# Reshaping an antibody interface on ribosomal protein uL18

The antibody Fv studied here covers a stretch of β-sheet and adjoining loops on bacterial uL18, a protein of the large ribosomal subunit. This surface mixes aromatic rings with small polar side chains and some positive charges.

Target sequence: MATARDRKRKKIRAKISGTSTRPRLSVFKSNTAIYAQLIDDEKASTLVSASGSDAGKVGQEIAKKAIAKKINKIVFDRGGYIYTGKILALAEGARKAGLKF

Starting design: VH: QVQLQQWGAGLLKPSETLSLTCAVYGGSRGIIVISWIRQPPGKGLEWIGEIFNNGHPTYNPSLKSRVTISVDTSKNQFSLKLSSVTAADTAVYYCARLSKDGNGTFYENWGQGTLVTVSS VL: DVVMTQSPLSLPVTPGEPASISCRSSQSLLGDDGYYSLDWYLQKPGQSPQLLIYLVSNRFSGVPDRFSGSGSGTDFTLKISRVEAEDVGVYYCMQGVGGQYTFGQGTKVEIK

A model of the two together, with the target as the first chain:
């Protein structure tokens, strides 16, 4: 049987989904780094990824990689994080580098 | 749901390379972050490093010169190599998956542990 | 490096009695998000560690409510309101600031 936490994660995933032309920007913050992926949920594949300790630079890097693949629109999945600190910095870096979301 | 299974050789001679593998089953299609953590017999836990499932490792500075953590993304298999082992590297080695809940980040899933003994 | 110091290192308890474990860090554990990055793990005999509490005071799913955590800054406490036989093992605090993870030395809880 699924826990309440498992049900919440499934509900969030059902609402946020990416495609090859508008992939999902997924983020994960550890104490050592921030990790980002652009995911095509229809193909269950990662299109590009970036990571590092500077969230703004990670945002810029993932955006540059996406644009090189002619992807400029994405769906942002902040993964349940509060939109402050490193998560905000990553999003701002991605927007400044040209991603639309 | 998520299960971690680990394997590798448990008996080494000094100067050899420790090599362990951790497979992740039942994980999501998204970001997977795996750490290696060790525990010398009768002692506490020491974090070795972590790796993102697209191959960007971060290491404990005290071990960085001898450690390599890697991933085979096609199999969701994560590897630890520790070169030039000595008796001080005798420990139970765990892989563990880092999860999040809200702003909390923690080790939710742990492998069963692998005892590695380095003969003196 | 952040040094985590636990006390006591050995804690014999009588079942039904309370227990308290202290964890002190060499620097503040306050993260950039305003949360203290301090977790508690239990390693029962012969088992892998398991999460009890994250972010100082949040009980992980399935952890009994007799476990509680508190603290701020550099000083943190795990409390067990009534120890049960299944609570024996080694308790570790873990910090997550400073770009790596470090554990306290562990507190061995055992029935006396």
């Amino acid at each position: 049987m699924a826990t309440a936490r498992d049900r919440k994660r499934k509900k969030i995933r059902a609402k946020i989904s990416g495609t090859s032309t508008r992939p999902r920007l997924s983020v994960f913050k550890s104490n050592t780094a921030i990790y980002a992926q652009l995911i095509d949920d229809e193909k269950a594949s990662t299109l590009v990824s970036a990571s590092g300790s500077d969230a703004g630079k990670v945002g810029q890097e993932i955006a540059k990689k996406a644009i090189a693949k002619k992807i400029n629109k994405i769906v942002f999945d902040r993964g349940g994080y509060i939109y402050t600190g490193k998560i905000l910095a990553l999003a701002e870096g991605a927007r400044k580098a040209g991603l639309k979301f | 749901q998520v299960q971690l299974q680990q394997w590798g050789a448990g008996l080494l001679k000094p100067s050899e390379t420790l090599s362990l593998t951790c497979a992740v089953y039942g994980g999501s299609r998204g970001i997977i972050v795996i750490s290696w953590i060790r525990q010398p017999p009768g002692k506490g836990l020491e974090w070795i490093g972590e790796i993102f499932n697209n191959g960007h490792p971060t290491y404990n500075p005290s071990l960085k010169s001898r450690v390599t953590i890697s991933v085979d993304t096609s199999k969701n298999q994560f590897s630890l190599k520790l070169s030039s082992v000595t008796a001080a590297d005798t420990a139970v080695y765990y892989c563990a998956r880092l999860s999040k809940d809200g702003n909390g980040t923690f080790y939710e899933n742990w492998g069963q542990g692998t005892l590695v003994t380095v003969s003196s | 490096d952040v040094v985590m110091t636990q006390s006591p290192l050995s804690l014999p308890v009588t079942p039904g009695e309370p227990a308290s474990i202290s964890c002190r860090s060499s620097q503040s554990l306050l993260g950039d998000d305003g949360y203290y990055s301090l977790d508690w793990y239990l390693q029962k005999p012969g088992q892998s560690p398991q999460l009890l509490i994250y972010l100082v005071s949040n009980r992980f799913s399935g952890v009994p409510d007799r476990f509680s955590g508190s603290g701020s800054g550099t000083d943190f406490t795990l409390k067990i309101s009534r120890v049960e036989a299944e609570d024996v093992g080694v308790y570790y605090c873990m910090q997550g600031v400073g770009g790596q993870y470090t554990f306290g030395q562990g507190t061995k809880v055992e029935i006396k």

All structures and effects on binding below are a model's plausible estimates, and none has been measured. Residues are numbered sequentially along each chain, not by an antibody scheme. Binder residues are labelled VH or VL, and each mutant is compared with the parent sequence, the best design up to that point.

## 1. VH K100H

Predicted affinity rises with K100H in CDR-H3. VH Lys100 lies against target Phe28, Gly79 and Tyr81, and its backbone hydrogen-bonds to target Arg9. Histidine retains only the contacts with Phe28 and Tyr81. A compact ring may suit this aromatic patch better than a flexible cation, although hydrogen bonds also shift elsewhere. The swap is kept.

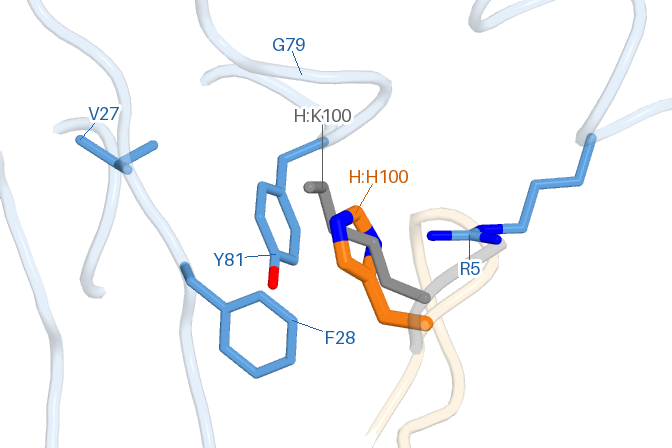
VH K100H, with the old side chain gray, the new one orange, and target residues including Phe28, Gly79 and Tyr81 blue. Only one of the repeated predictions is pictured each time, with dashes for its possible hydrogen bonds; some don't hold up in repeat predictions, and the text doesn't count them.

## 2. VH T105N/VL G96M

Together, T105N in CDR-H3 and G96M in CDR-L3 are expected to enhance affinity. VH Asn105 preserves threonine's hydrogen bond to the backbone of target Lys29 and adds one to target Asn31. VL Met96 keeps glycine's backbone bond to Asn31 and also rests against that residue. A closer fit around this loop probably helps, but neither swap can be credited alone. Both enter the parent sequence.

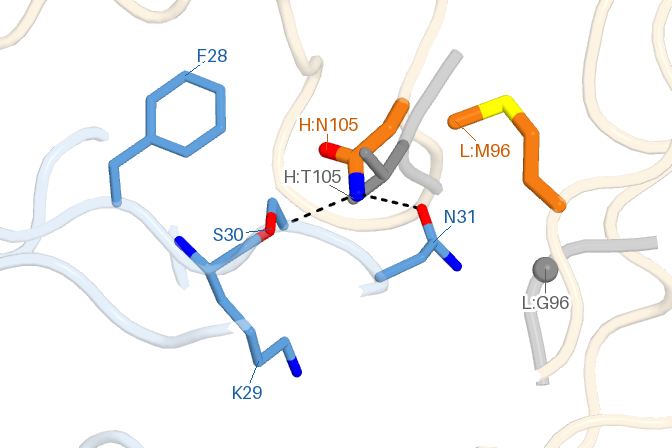
VH T105N/VL G96M beside target Lys29, Ser30 and Asn31.

## 3. VH H56F

With H56F in CDR-H2, predicted affinity falls. VH His56 both touches and hydrogen-bonds to target Ser51. Phenylalanine stays against the serine and reaches target Tyr35, but its ring cannot form that bond. In this setting, the added packing apparently fails to repay the loss, and the parent sequence stands.

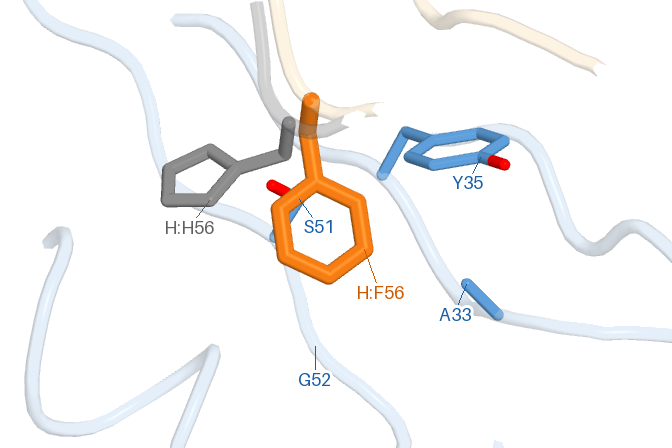
VH H56F with target Tyr35 and Ser51.

## 4. VH H100K/D101E

Predicted affinity decreases sharply for the CDR-H3 mutant H100K/D101E. VH Glu101 forms a salt bridge with target Arg5, which aspartate only grazes. The restored VH Lys100 still meets target Phe28 and Tyr81, but lacks the hydrogen bonds that histidine now makes to target Arg9 and Tyr81. Given mutant 1, the reversion plausibly explains part of the drop. Despite the new salt bridge, both swaps are discarded.

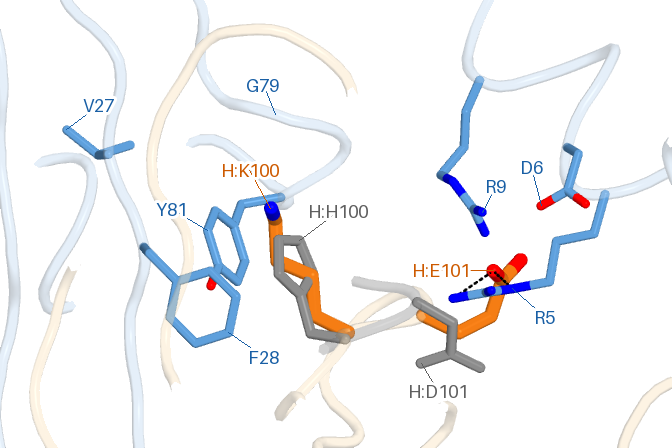
VH H100K/D101E among target Arg5, Arg9, Phe28 and Tyr81.

## 5. VH D101K

The D101K swap is expected to reduce affinity. VH Asp101 sits at the edge of target Arg5, whereas lysine finds no stable partner. Next door, VH His100 trades its hydrogen bond to target Tyr81 for one to the backbone of target Gly79. That rearrangement, or the loss of a negative charge near arginine, may be responsible. Aspartate stays.

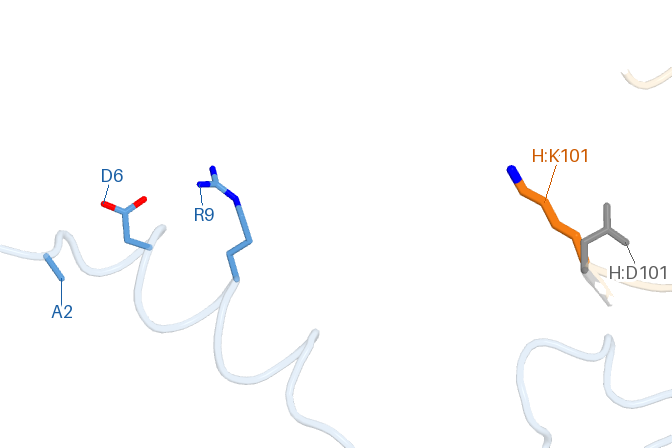
VH D101K with target Ala2, Asp6 and Arg9.

## 6. VH E50D

E50D, in CDR-H2, makes predicted affinity fall steeply. VH Glu50 hydrogen-bonds to target Ser30, Thr32 and Tyr35, while aspartate reaches only Thr32. Bonds from VH His56 to target Ser51 and from VL Tyr101 to the backbone of target Asn31 also disappear. Since the charge is unchanged, glutamate's extra methylene seems necessary to reach this cluster of hydroxyls. The swap is dropped.

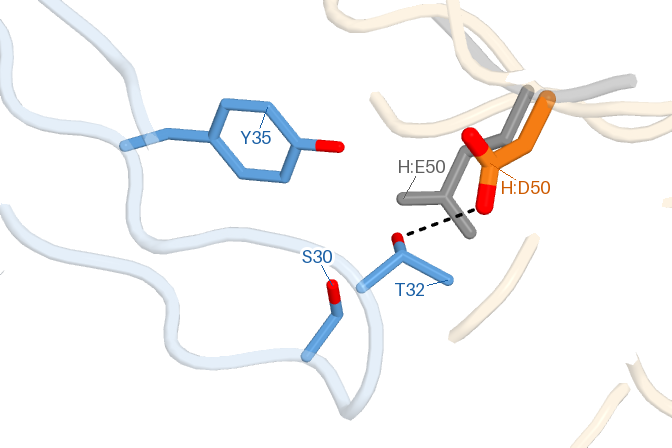
VH E50D facing target Ser30, Thr32 and Tyr35.

## 7. VL Y35M

Predicted affinity is essentially unchanged by Y35M in CDR-L1. Neither the parent sequence's tyrosine nor the methionine makes lasting contact with the target, so there is probably little to gain or lose. VL Tyr35 remains.

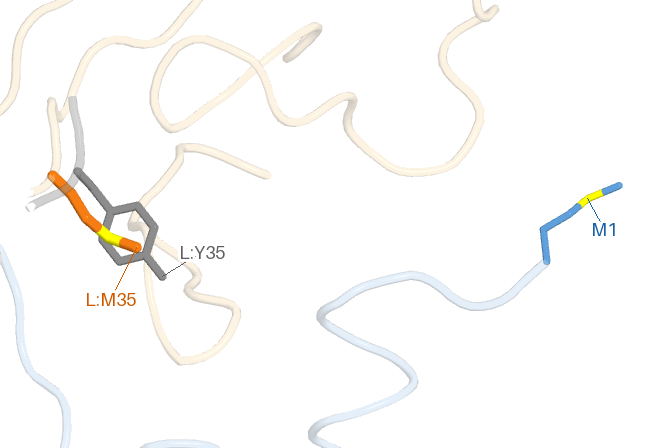
VL Y35M shown with target Met1.

## 8. VH G102L/VL Y54S

Combining G102L in CDR-H3 with Y54S in the VL framework is expected to reduce affinity greatly. VH Gly102 skims target Gly80 and Tyr81, and leucine adds only a faint touch on target Ile82. VL position 54 has no persistent target contact with either side chain. These contacts do not explain the loss, which might reflect altered loop shape or support. Neither swap is retained.

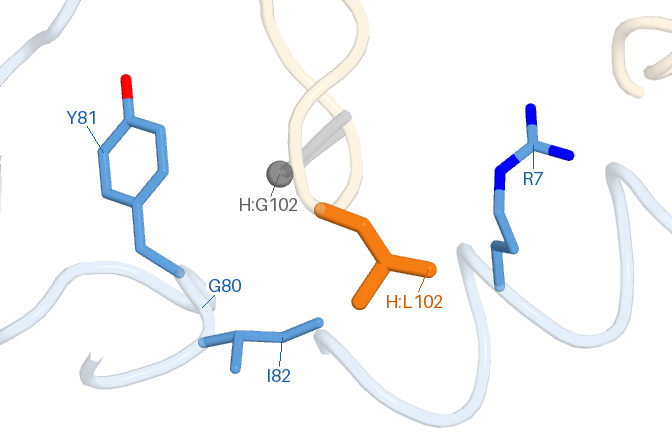
VH G102L near target Gly80, Tyr81 and Ile82.

## 9. VH S99P

Predicted affinity falls heavily with S99P in CDR-H3. VH Ser99 only brushes target Phe28, yet the proline mutant cannot be placed reliably on the target, so its contacts are unknown. Proline restricts the backbone and removes an amide hydrogen, which could distort the loop carrying VH His100. Serine is kept.

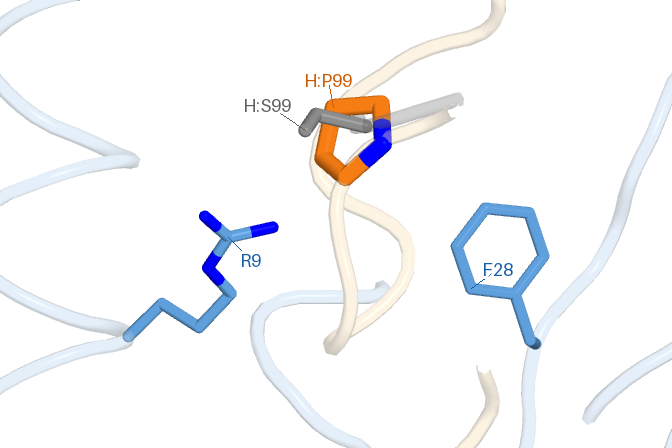
VH S99P, overlaid on the parent sequence's pose, with target Arg9 and Phe28.

## 10. VH F52L

F52L in CDR-H2 leaves predicted affinity about level. VH Phe52 spans target Tyr35, Gln37, Ser49 and Ser51, while the smaller leucine covers just Tyr35 and Gln37. VH Ile31 loses some packing, but VH Asn54 and His56 gain hydrogen bonds to target Ser49, perhaps compensating. Leucine appears tolerated without offering an advantage, so phenylalanine stays.

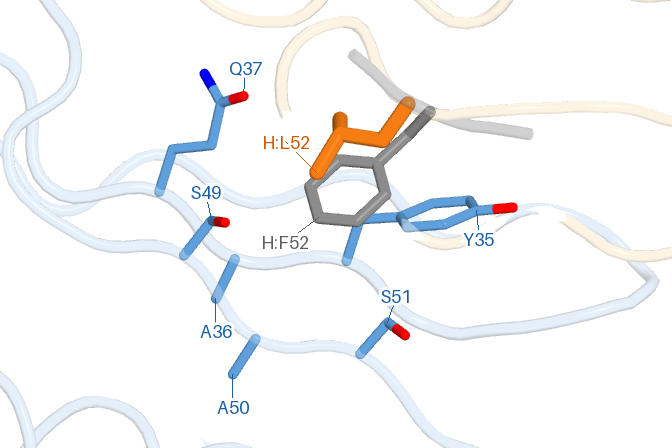
VH F52L over target Tyr35, Gln37, Ser49 and Ser51.

## 11. VH D101L

For the CDR-H3 mutant D101L, predicted affinity decreases. Leucine presses against target Arg5 more fully than aspartate does, and VL Asp32 gains a salt bridge to target Lys86. However, VH His100 again switches its hydrogen bond from target Tyr81 to the Gly79 backbone. As with D101K, this suggests that aspartate helps through its charge or by positioning its neighbour. The parent sequence is unchanged.

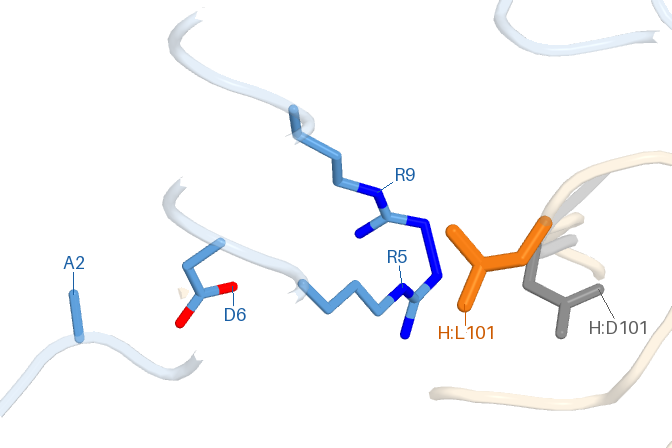
VH D101L beside target Arg5, Asp6 and Arg9.

## 12. VH N105Y

A large decrease in predicted affinity follows N105Y in CDR-H3. VH Asn105 hydrogen-bonds to the target at Asn31 and the Lys29 backbone, whereas tyrosine merely leans on target Ser30. VH Arg97 also ends up near the like charges of target Arg5 and Arg9. The ring is probably too bulky for this polar site, and it is not adopted.

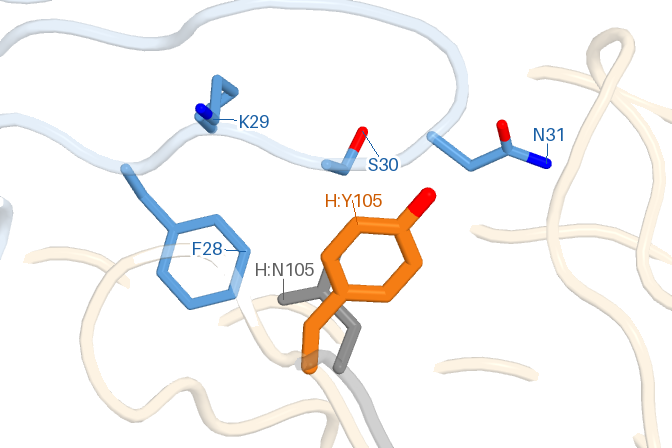
VH N105Y against target Lys29, Ser30 and Asn31.

## 13. VH N105E

At the same position, N105E is expected to reduce affinity. Glutamate contacts target Ser30 and Asn31 and bonds to the Asn31 backbone, but gives up asparagine's bond to the Lys29 backbone. Target Asn31 also exchanges the backbone of VL Met96 for those of VL Gly99 and Gln100 as bonding partners. The Lys29 bond, which threonine and asparagine make and tyrosine also lacks, may be what matters. Asparagine remains.

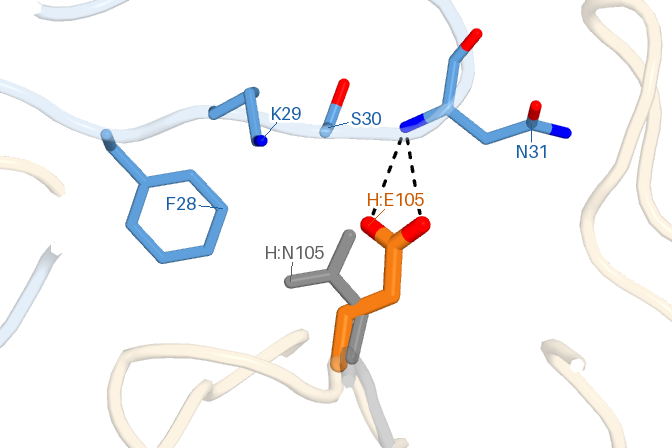
VH N105E alongside target Lys29, Ser30 and Asn31.

## 14. VH S28A/F52R

When S28A in CDR-H1 accompanies F52R in CDR-H2, predicted affinity falls sharply. VH Ala28 loses serine's glancing contact with target Arg13. VH Arg52 keeps target Tyr35 and hydrogen-bonds to Ser49, but abandons phenylalanine's packing against target Gln37, Ser49 and Ser51. Because leucine is tolerated here, placing a charge on the sheet is a plausible cost, though the swaps are not tested separately. Both are set aside.

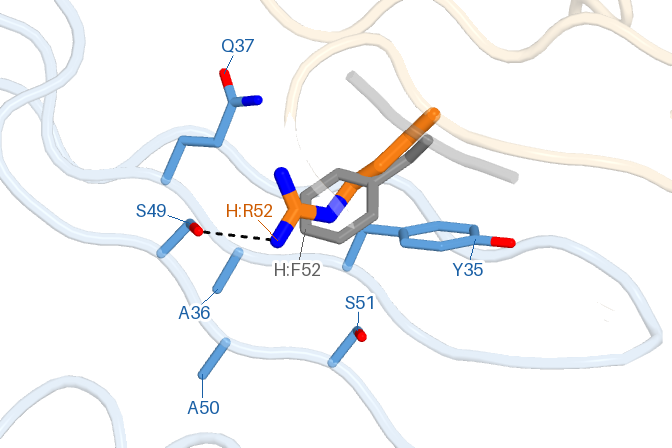
VH F52R with target Tyr35, Gln37, Ser49 and Ser51.

## 15. VH R29F

Predicted affinity increases with R29F in CDR-H1. VH Arg29 contacts only target Ala44, while phenylalanine lies across target Ile39, Ala44 and Ser45. VH Asn54 and the backbone of VH Ile31 also gain hydrogen bonds to target Gln37. The ring likely suits this largely nonpolar patch better than a charged side chain. This mutant becomes the parent sequence.

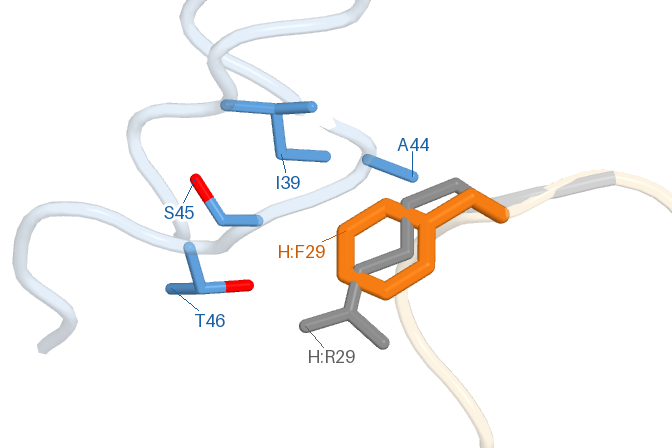
VH R29F next to target Ile39, Ala44 and Ser45.

## 16. VH H56F/VL D33N

Pairing H56F in CDR-H2 with D33N in CDR-L1 is expected to enhance affinity. VH His56 rests only on target Ser51, and phenylalanine extends that coverage to target Ala33 and Gly52. VL position 33 makes no consistent target contact before or after.

Unlike in mutant 3, histidine here has no hydrogen bond to Ser51 to lose, which may let the extra packing pay off. The reversal could stem from VH Phe29 in the background, from VL D33N, or from both. The pair is carried forward.

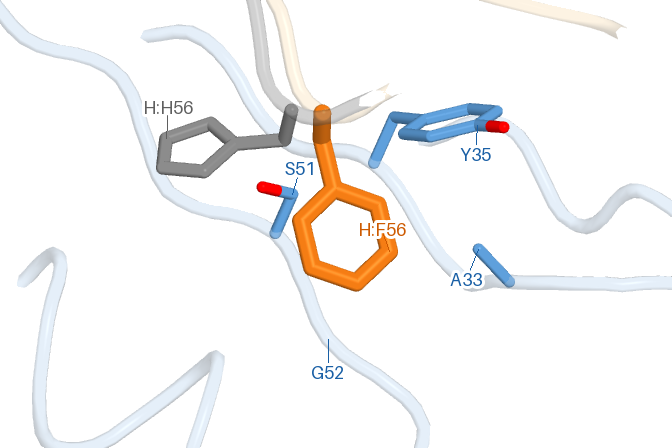
VH H56F with target Ala33, Ser51 and Gly52.

## The resulting design

Mutant 16 is the best overall, carrying VH R29F/H56F/K100H/T105N and VL D33N/G96M. Its predicted affinity is far above that of the starting design, and its interface is modelled with confidence.

Final sequences: VH: QVQLQQWGAGLLKPSETLSLTCAVYGGSFGIIVISWIRQPPGKGLEWIGEIFNNGFPTYNPSLKSRVTISVDTSKNQFSLKLSSVTAADTAVYYCARLSHDGNGNFYENWGQGTLVTVSS VL: DVVMTQSPLSLPVTPGEPASISCRSSQSLLGDNGYYSLDWYLQKPGQSPQLLIYLVSNRFSGVPDRFSGSGSGTDFTLKISRVEAEDVGVYYCMQMVGGQYTFGQGTKVEIK

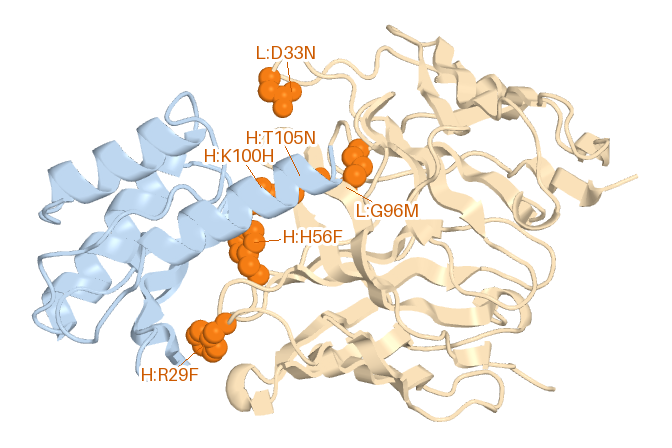
The whole final complex, with the target pale blue, the binder pale orange and side chains that differ from the start as orange spheres.

## What uL18 wants from a binder

The predictions favor nonpolar coverage of the sheet. VH Ile31, Val33 and Leu98 gather around target Phe28, and VH Phe29 covers the patch at target Ile39 and Ala44. VH position 52 accepts phenylalanine or leucine against target Tyr35. Phenylalanine at VH 56 is favored only in the design that also has VH Phe29 and VL Asn33.

At the target's loops, they favor polar side chains of matching reach. These are glutamate at VH 50 for target Ser30, Thr32 and nearby Tyr35, histidine at VH 100 for target Tyr81 and nearby Phe28, and asparagine at VH 105 for target Asn31 and the Lys29 backbone. VL Met96 and Tyr101 pack around the same Asn31.

The predictions argue against shortening VH Glu50, putting tyrosine or glutamate at VH 105, introducing proline at VH 99, or replacing VH Asp101. Arginine at VH 52 and leucine at VH 102 are also suspect, although each appears only in a double mutant. On this surface, added packing tends to be favored when the existing hydrogen bonds survive.